The surface we are looking at belongs to NrdH-redoxin from Leucobacter. It is made largely of loops, with some helix at its edges, and it displays two tryptophans, a tyrosine, a few aliphatic side chains and several acidic ones. An 85-residue minibinder covers it. All the structures and outcomes here are predictions, and none comes from an experiment.

Here is the target: MHVDEGEAREPGTPAAELADYLPRPGSVTVFSAAWCGYCTALKAGLARAGTEVREVMIEEDPAAERIAIAANGGDWLIPTVVFSDGSIRVNPGVRGVSERLQQIDDGV

And here is the starting binder: NGEFNSEEDERIWRRILRLMREIIREVLREKGLSPDEYEERIMRRLLEEQPIMLRYVFRKLRESDDEEYVRRIIRHDTIFILRQQ

Structure prediction before any mutation:
């Protein structure tokens, strides 16, 4: 079966779309929303920790929304944090982000 | 000032409270938890701890009447509060 049969733009799967959001090592991408107090708190905490954050607003980014839904088994939950190796954590907190960044830096 | 409409604002606020109770009960039912034990605690926590969400949903209902999106937002925060129980 040839995958290039559907070269016309297909709706992306969350796994295929994730590549567009991968951060550089040591930084994170956070899927967020203007209504989300937990997202605001995480961003503030990461800033205090010195962690570089790319904030992606799911209100304006359907692919990010799909990825966040898929990461939590179908529930629409944010903040969702994407790491340079493609791993994802849903609402990990500042400590959870820091621990994962260290794991990646140590070679997983 | 002349931009404030307290009667309309009261209607929107009462609608938000009804939506919150509906969503809380729905989530509790899904989790097999008793509304008698949890509903008022979760309601109080949403009102006290989620002012950013509450201001957003108020504006969303007033400006666009997008109840489906508002329900998803309320459900999101309800689930997070339950996970902290």
């Amino acid at each position: 079966m040839h995958v290039d049969e559907g070269e016309a733009r297909e709706p992306g799967t969350p796994a295929a779309e994730l590549a567009d959001y991968l951060p550089r090592p040591g930084s994170v991408t956070v899927f967020s929303a203007a209504w989300c107090g937990y997202c605001t708190a995480l961003k503030a905490g990461l800033a205090r920790a010195g962690t570089e954050v790319r904030e992606v607003m799911i209100e304006e980014d359907p692919a990010a929304e799909r990825i966040a839904i898929a990461a939590n088994g179908g529930d629409w939950l944010i903040p969702t944090v994407v790491f340079s190796d493609g791993s994802i954590r849903v609402n990990p907190g500042v400590r959870g982000v820091s621990e994962r960044l260290q794991q990646i830096d140590d070679g997983v | 000032n002349g931009e404030f409409n307290s009667e309309e604002d009261e209607r929107i606020w009462r609608r938000i409270l009804r939506l919150m109770r509906e969503i809380i009960r729905e989530v509790l039912r899904e989790k097999g938890l008793s509304p008698d034990e949890y509903e008022e605690r979760i309601m109080r926590r949403l009102l006290e701890e989620q002012p950013i969400m509450l201001r957003y949903v108020f504006r969303k209902l007033r400006e666009s009447d997008d109840e489906e999106y508002v329900r998803r937002i309320i459900r999101h925060d309800t689930i997070f509060i339950l996970r902290q129980q």

At the outset, the binder's helix 4 lays Y69, R72, I73, H76, I79 and F80 across the target's W35, Y38, W76, L77, I78 and N91. Helix 3 adds I52 and Y56, and Q50 reaches in from a loop. Each variant makes one change to the current lead, the best design so far, and is compared with it.

## Variant 1: V57L

V57L likely leaves complex formation unaffected. Neither valine nor leucine at this helix 3 position touches the target steadily. Elsewhere, the binder's R83 settles against the target's L77, to no evident benefit, so we keep the starting design.

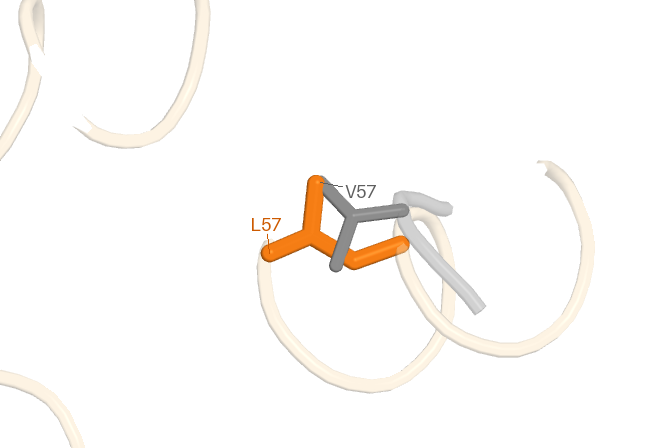
V57L, with no target residue near enough to draw; close-ups show the old side chain in gray, the new in orange and target residues in blue. Throughout, dashed lines are the polar contacts of just the one model drawn; the text goes by what most predictions agree on, which may be fewer bonds.

## Variant 2: Y56I

Y56I is predicted to make a far worse binder. The tyrosine, on helix 3, rests on the target's A34 and W35, while isoleucine reaches only W35. The binder's Y69 also shifts toward the target's E59, losing its hydrogen bond to W35 and its contact with W76. A short, branched side chain apparently cannot replace the broad ring.

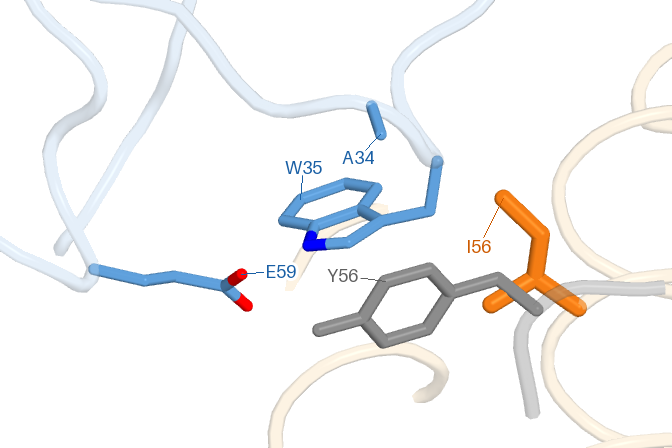
Y56I beside the target's A34, W35 and E59.

## Variant 3: V27T

After V27T, the binder is predicted to bind tighter. Neither residue at this helix 1 position has a steady target contact, so any effect is presumably indirect. On helix 4, R72 gains a salt bridge to the target's D75, and R83 leans on the target's L77. This becomes the current lead.

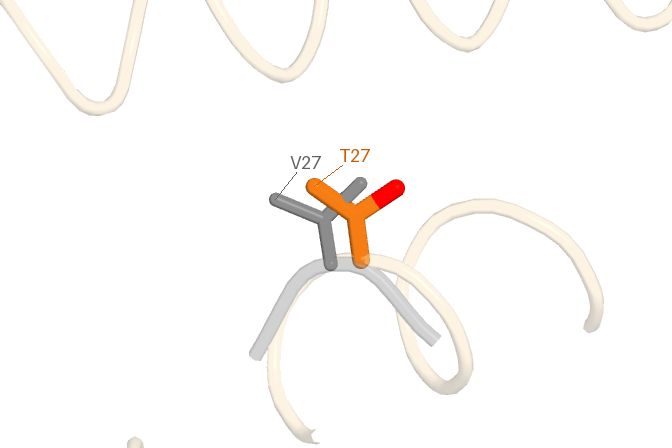
V27T, with no target residue in drawing range.

## Variant 4: E10V

E10V likely disfavors complex formation. This helix 1 position is off the interface before and after. The target's D75 trades its salt bridge with the binder's R72 for bridges with K31 and R83, which does not readily explain the decline.

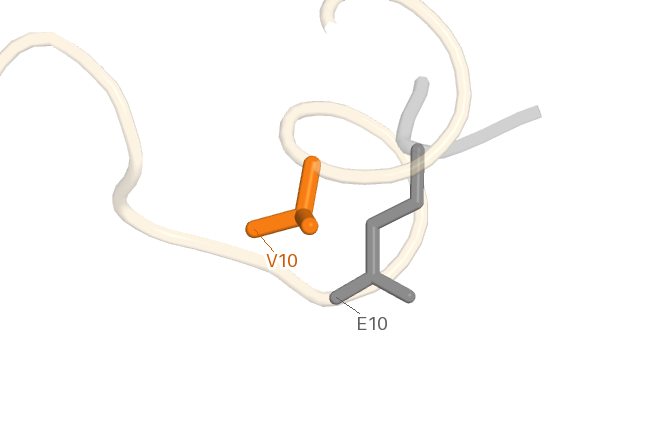
E10V, too far from the target for any of its residues to appear.

## Variant 5: R44E

R44E is expected to give a worse binder. It reverses a charge on helix 2, where neither side chain holds on to the target. A hydrogen bond from the binder's R83 to the target's N72 disappears, though the link to position 44 is unclear.

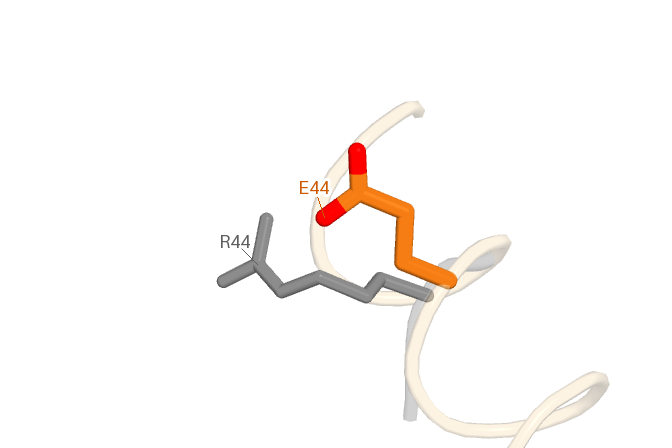
R44E, with no target residue close enough to show.

## Variant 6: Q84R

After Q84R, the binder is predicted to bind more loosely. At the end of helix 4, glutamine just grazes the target's Y38, and arginine finds no steady partner. The binder's R72 also loses its bridge to the target's D75. The added positive charge seems to buy nothing here.

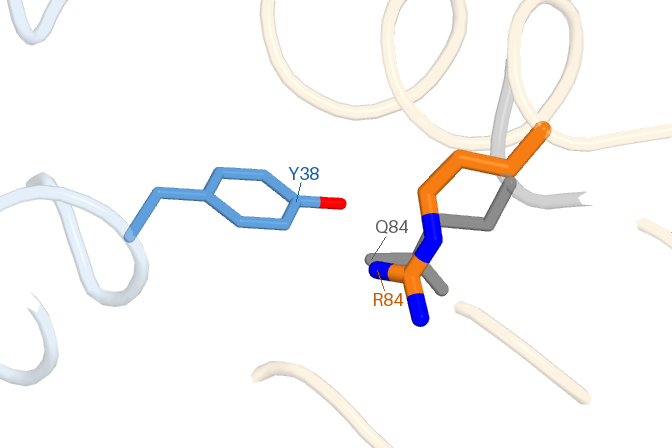
Q84R near the target's Y38.

## Variant 7: Y69N

Y69N likely works against complex formation. This helix 4 tyrosine hydrogen-bonds to the target's W35 and packs against both W35 and W76. Asparagine gives all that up for a hydrogen bond to the target's E59, and contacts around the target's D75 reshuffle. I read this as a small polar group failing to replace a ring that touches both tryptophans.

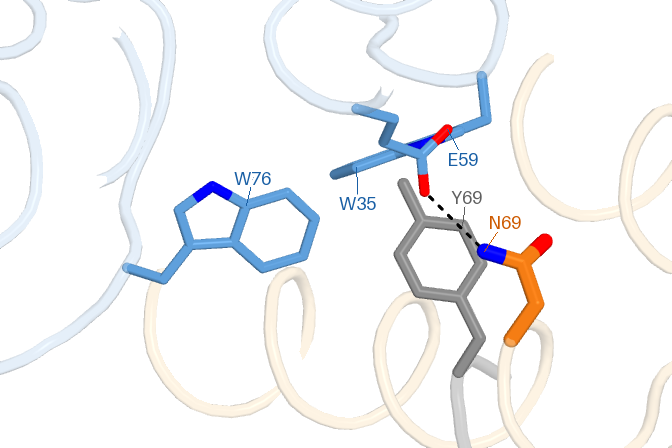
Y69N with the target's W35, E59 and W76.

## Variant 8: F80M

F80M is predicted to yield a better binder. Phenylalanine, on helix 4, contacts the target's Y38, L77 and N91, and methionine keeps Y38 and N91. Meanwhile, the target's D75 pairs with the binder's K31 and R75 in place of R72. A flexible hydrophobic chain may fit here more comfortably than a rigid ring, even while touching less. The current lead is now V27T/F80M.

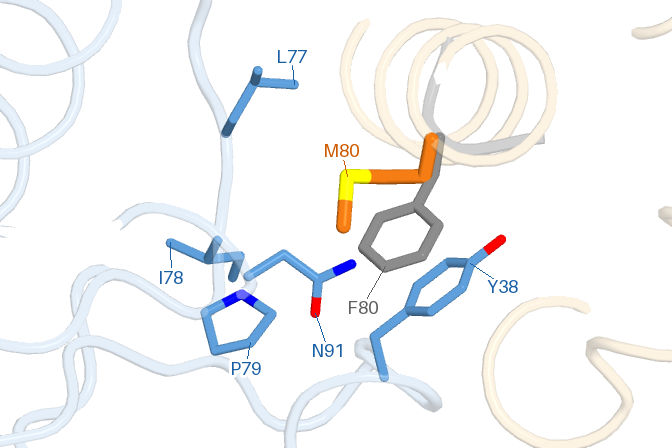
F80M among the target's Y38, L77, I78, P79 and N91.

## Variant 9: E3P

After E3P, the binder is expected to bind as before. Proline restricts the backbone, but this loop near the binder's N-terminus makes no lasting target contact with either residue. We keep the glutamate.

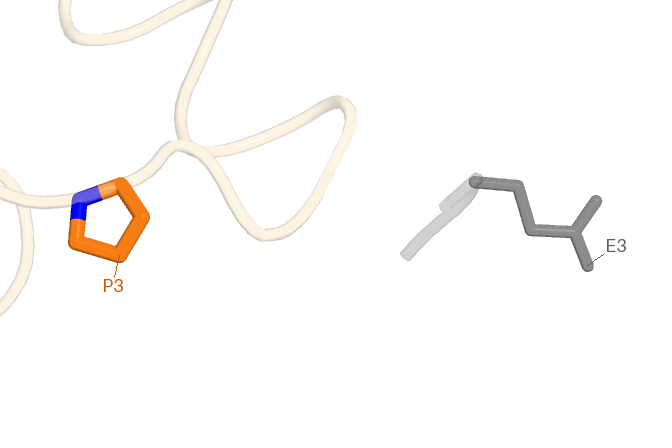
E3P, with the old binder overlaid on the new pose and no target residue near enough to draw.

## Variant 10: D36E

D36E likely has little effect on complex formation. It preserves the charge and adds one methylene on helix 2, where neither side chain engages the target. The current lead stands.

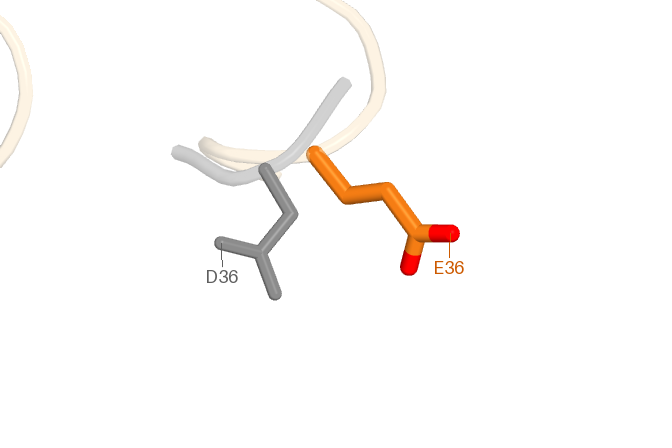
D36E, with no target residue within drawing distance.

## Variant 11: I52Y

I52Y is predicted to make the binder much worse. Isoleucine, on helix 3, nestles against the target's W35, G37 and T40, whereas tyrosine only brushes W35 and T40. A hydrogen bond that the current lead makes from Y56 to the target's E59 goes too. Glycine lets a neighbor approach the backbone closely, and the ring is plausibly too large for that snug fit.

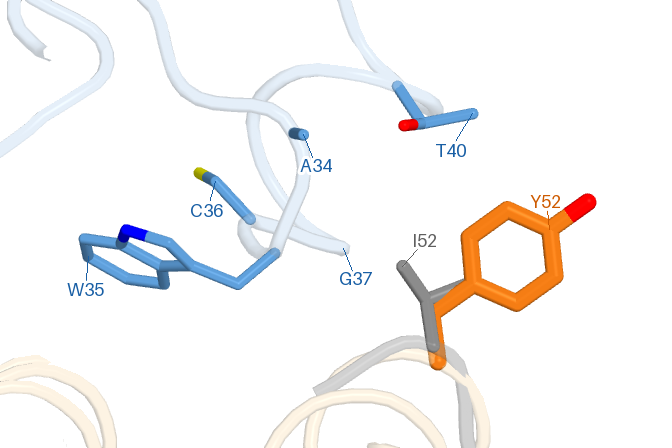
I52Y against the target's A34, W35, C36, G37 and T40.

## Variant 12: D77E

After D77E, the binder is expected to hold on less tightly. The helix 4 aspartate hardly reaches the target's W35 and Y38, while the longer glutamate presses on Y38. That tyrosine now hydrogen-bonds to the binder's Q84 instead of Q50, and the binder's I52 loses touch with the target's G37. The new contact seems to disturb a better arrangement.

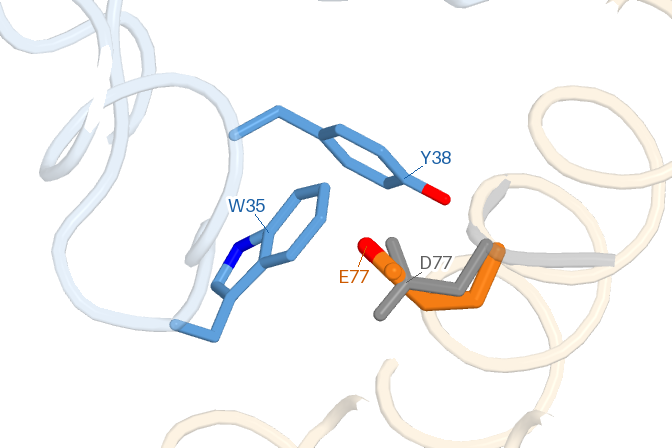
D77E next to the target's W35 and Y38.

## Variant 13: H76V

H76V likely disfavors complex formation strongly. The binder's H76, on helix 4, touches the target's W35, W76, L77 and I78 and hydrogen-bonds to the I78 backbone. Valine keeps the first three contacts but loses I78 entirely, and the binder's Y56 lets go of the target's E59. Valine's side chain cannot hydrogen-bond, so it may leave that backbone group without a partner.

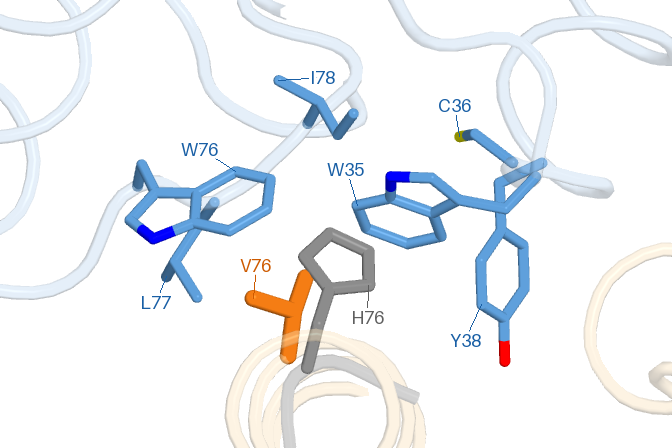
H76V surrounded by the target's W35, C36, Y38, W76, L77 and I78.

## Variant 14: M53F

M53F is predicted to produce a far worse binder. Both residues at this helix 3 position merely skim the target's W35, so the contacts do not explain the drop. The stiffer, bulkier ring might upset the binder's own packing, but that is a guess.

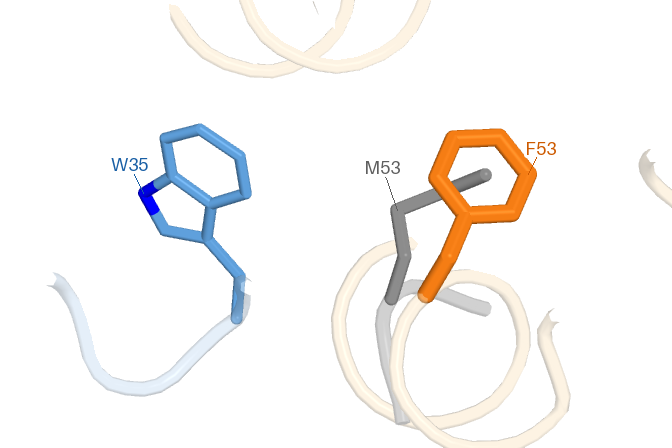
M53F near the target's W35.

## Variant 15: Q84Y

After Q84Y, the binder is predicted to bind about as well as before. Glutamine only grazes the target's Y38, while tyrosine hydrogen-bonds to the target's V90 backbone and lies against N91. The target's L77 also swaps the binder's R83 for M80. New contacts at the rim need not add up to a gain, and we keep the glutamine.

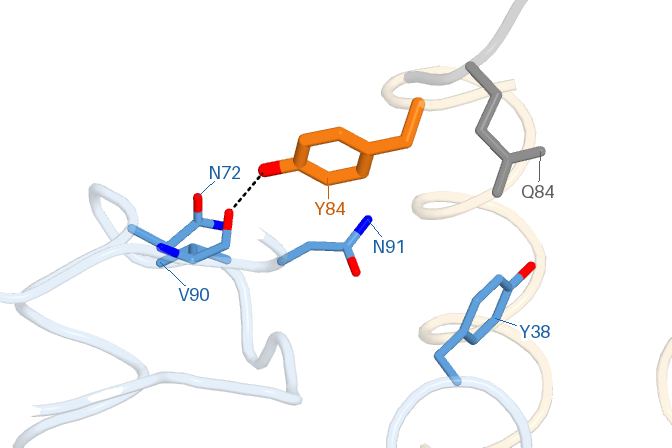
Q84Y with the target's Y38, N72, V90 and N91.

## Variant 16: R44E

R44E, now made on the V27T/F80M lead, likely leaves complex formation much as it was. This helix 2 position still has no steady target partner. The binder's M80 gains contact with the target's L77, and Y56 loses its hydrogen bond to the target's E59. The earlier penalty may have depended on the background, or reflected variation between predictions. The arginine stays.

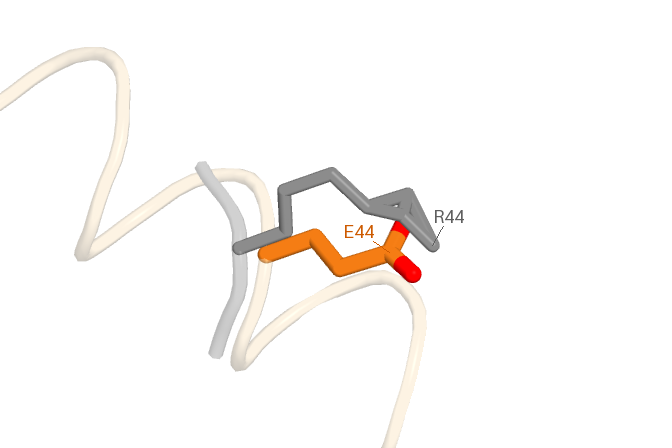
R44E in the V27T/F80M background, with no target residue close enough to draw.

## Variant 17: Q50M

Q50M is expected to give a poorer binder. From its loop, glutamine both packs on the target's Y38 and hydrogen-bonds to it, and methionine can only pack. The binder's Q84 takes over the hydrogen bond, apparently without making up the loss. As with D77E, the decline accompanies Y38 losing its bond to Q50.

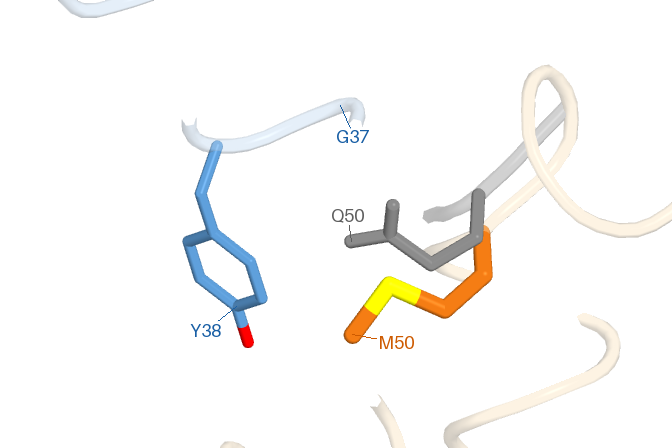
Q50M beside the target's G37 and Y38.

## Variant 18: Y56F

After Y56F, the binder is predicted to bind much as it did. Phenylalanine still covers the target's A34 and W35 but lacks the hydroxyl that bonds to E59. Set beside Y56I, this suggests that the ring does the work and the hydrogen bond is dispensable. The current lead keeps its tyrosine.

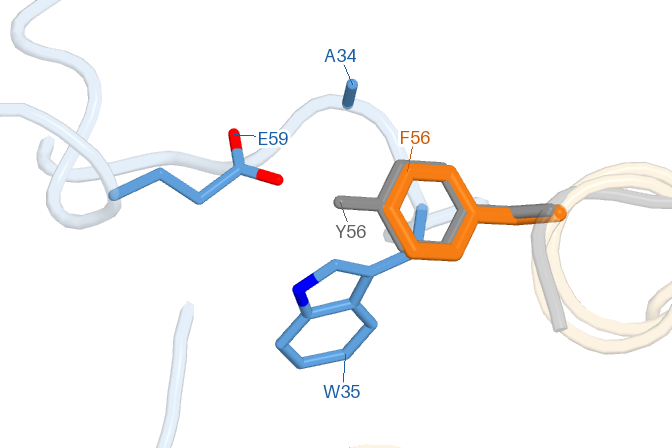
Y56F with the target's A34, W35 and E59.

## Variant 19: H76F

H76F likely disfavors complex formation by a wide margin. Phenylalanine keeps the target's W35, L77 and I78 and adds C36 and Y38, but loses the target's W76 and the hydrogen bond to the I78 backbone. The binder's Y56 again releases the target's E59. Since valine and phenylalanine both fare badly, histidine's ability to bond to that backbone looks like the missing ingredient.

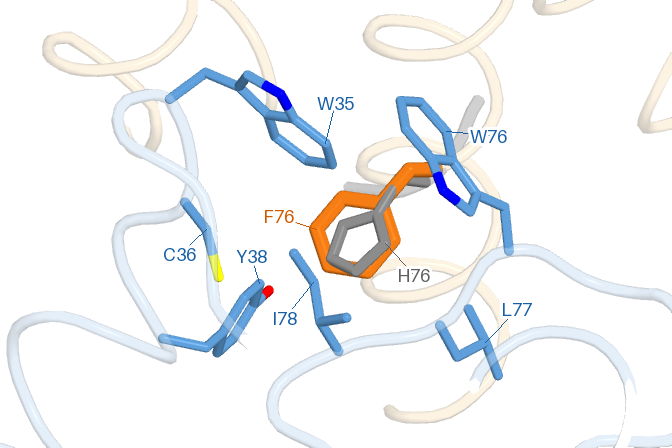
H76F amid the target's W35, C36, Y38, W76, L77 and I78.

## What this target wants

The best design overall is V27T/F80M. It is predicted to bind far better than the start, with a confidently modelled interface.

Here is its sequence: NGEFNSEEDERIWRRILRLMREIIRETLREKGLSPDEYEERIMRRLLEEQPIMLRYVFRKLRESDDEEYVRRIIRHDTIMILRQQ

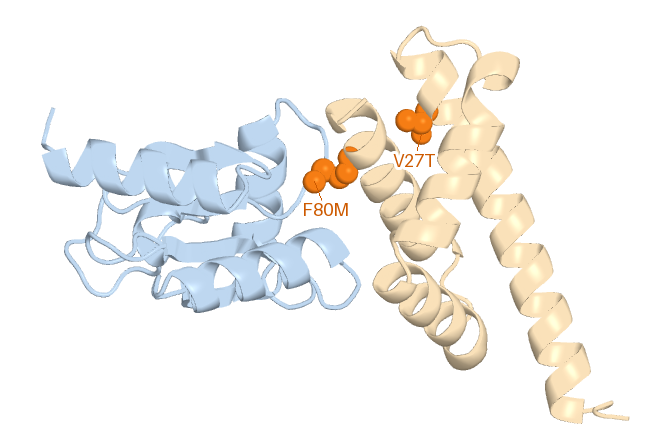
The final complex, with the target in pale blue, the binder in pale orange and the side chains that differ from the start as orange spheres.

The predictions favor a binder that surrounds the target's W35 with closely fitted side chains. That means a compact aliphatic residue at binder position 52, an aromatic ring at 56, with or without its hydroxyl, and a tyrosine at 69 that also reaches the target's W76. At binder position 76 they favor histidine, which combines packing with a hydrogen bond to the target's I78 backbone.

Around the target's Y38, they favor glutamine at binder position 50, methionine over phenylalanine at 80, and the shorter acid at 77. The binder's K31, R72 and R75 pair with the target's acidic E65 and D75, although no variant changes them directly. Threonine at 27 is preferred to valine, seemingly for indirect reasons.

What the predictions most disfavor is a bulky ring at binder position 52 or 53, losing the ring at 56, or a purely hydrophobic residue at 76. Valine at 10 and arginine at 84 are also best avoided. On this surface, fit and well-placed hydrogen bonds appear to matter more than simply touching more of the target.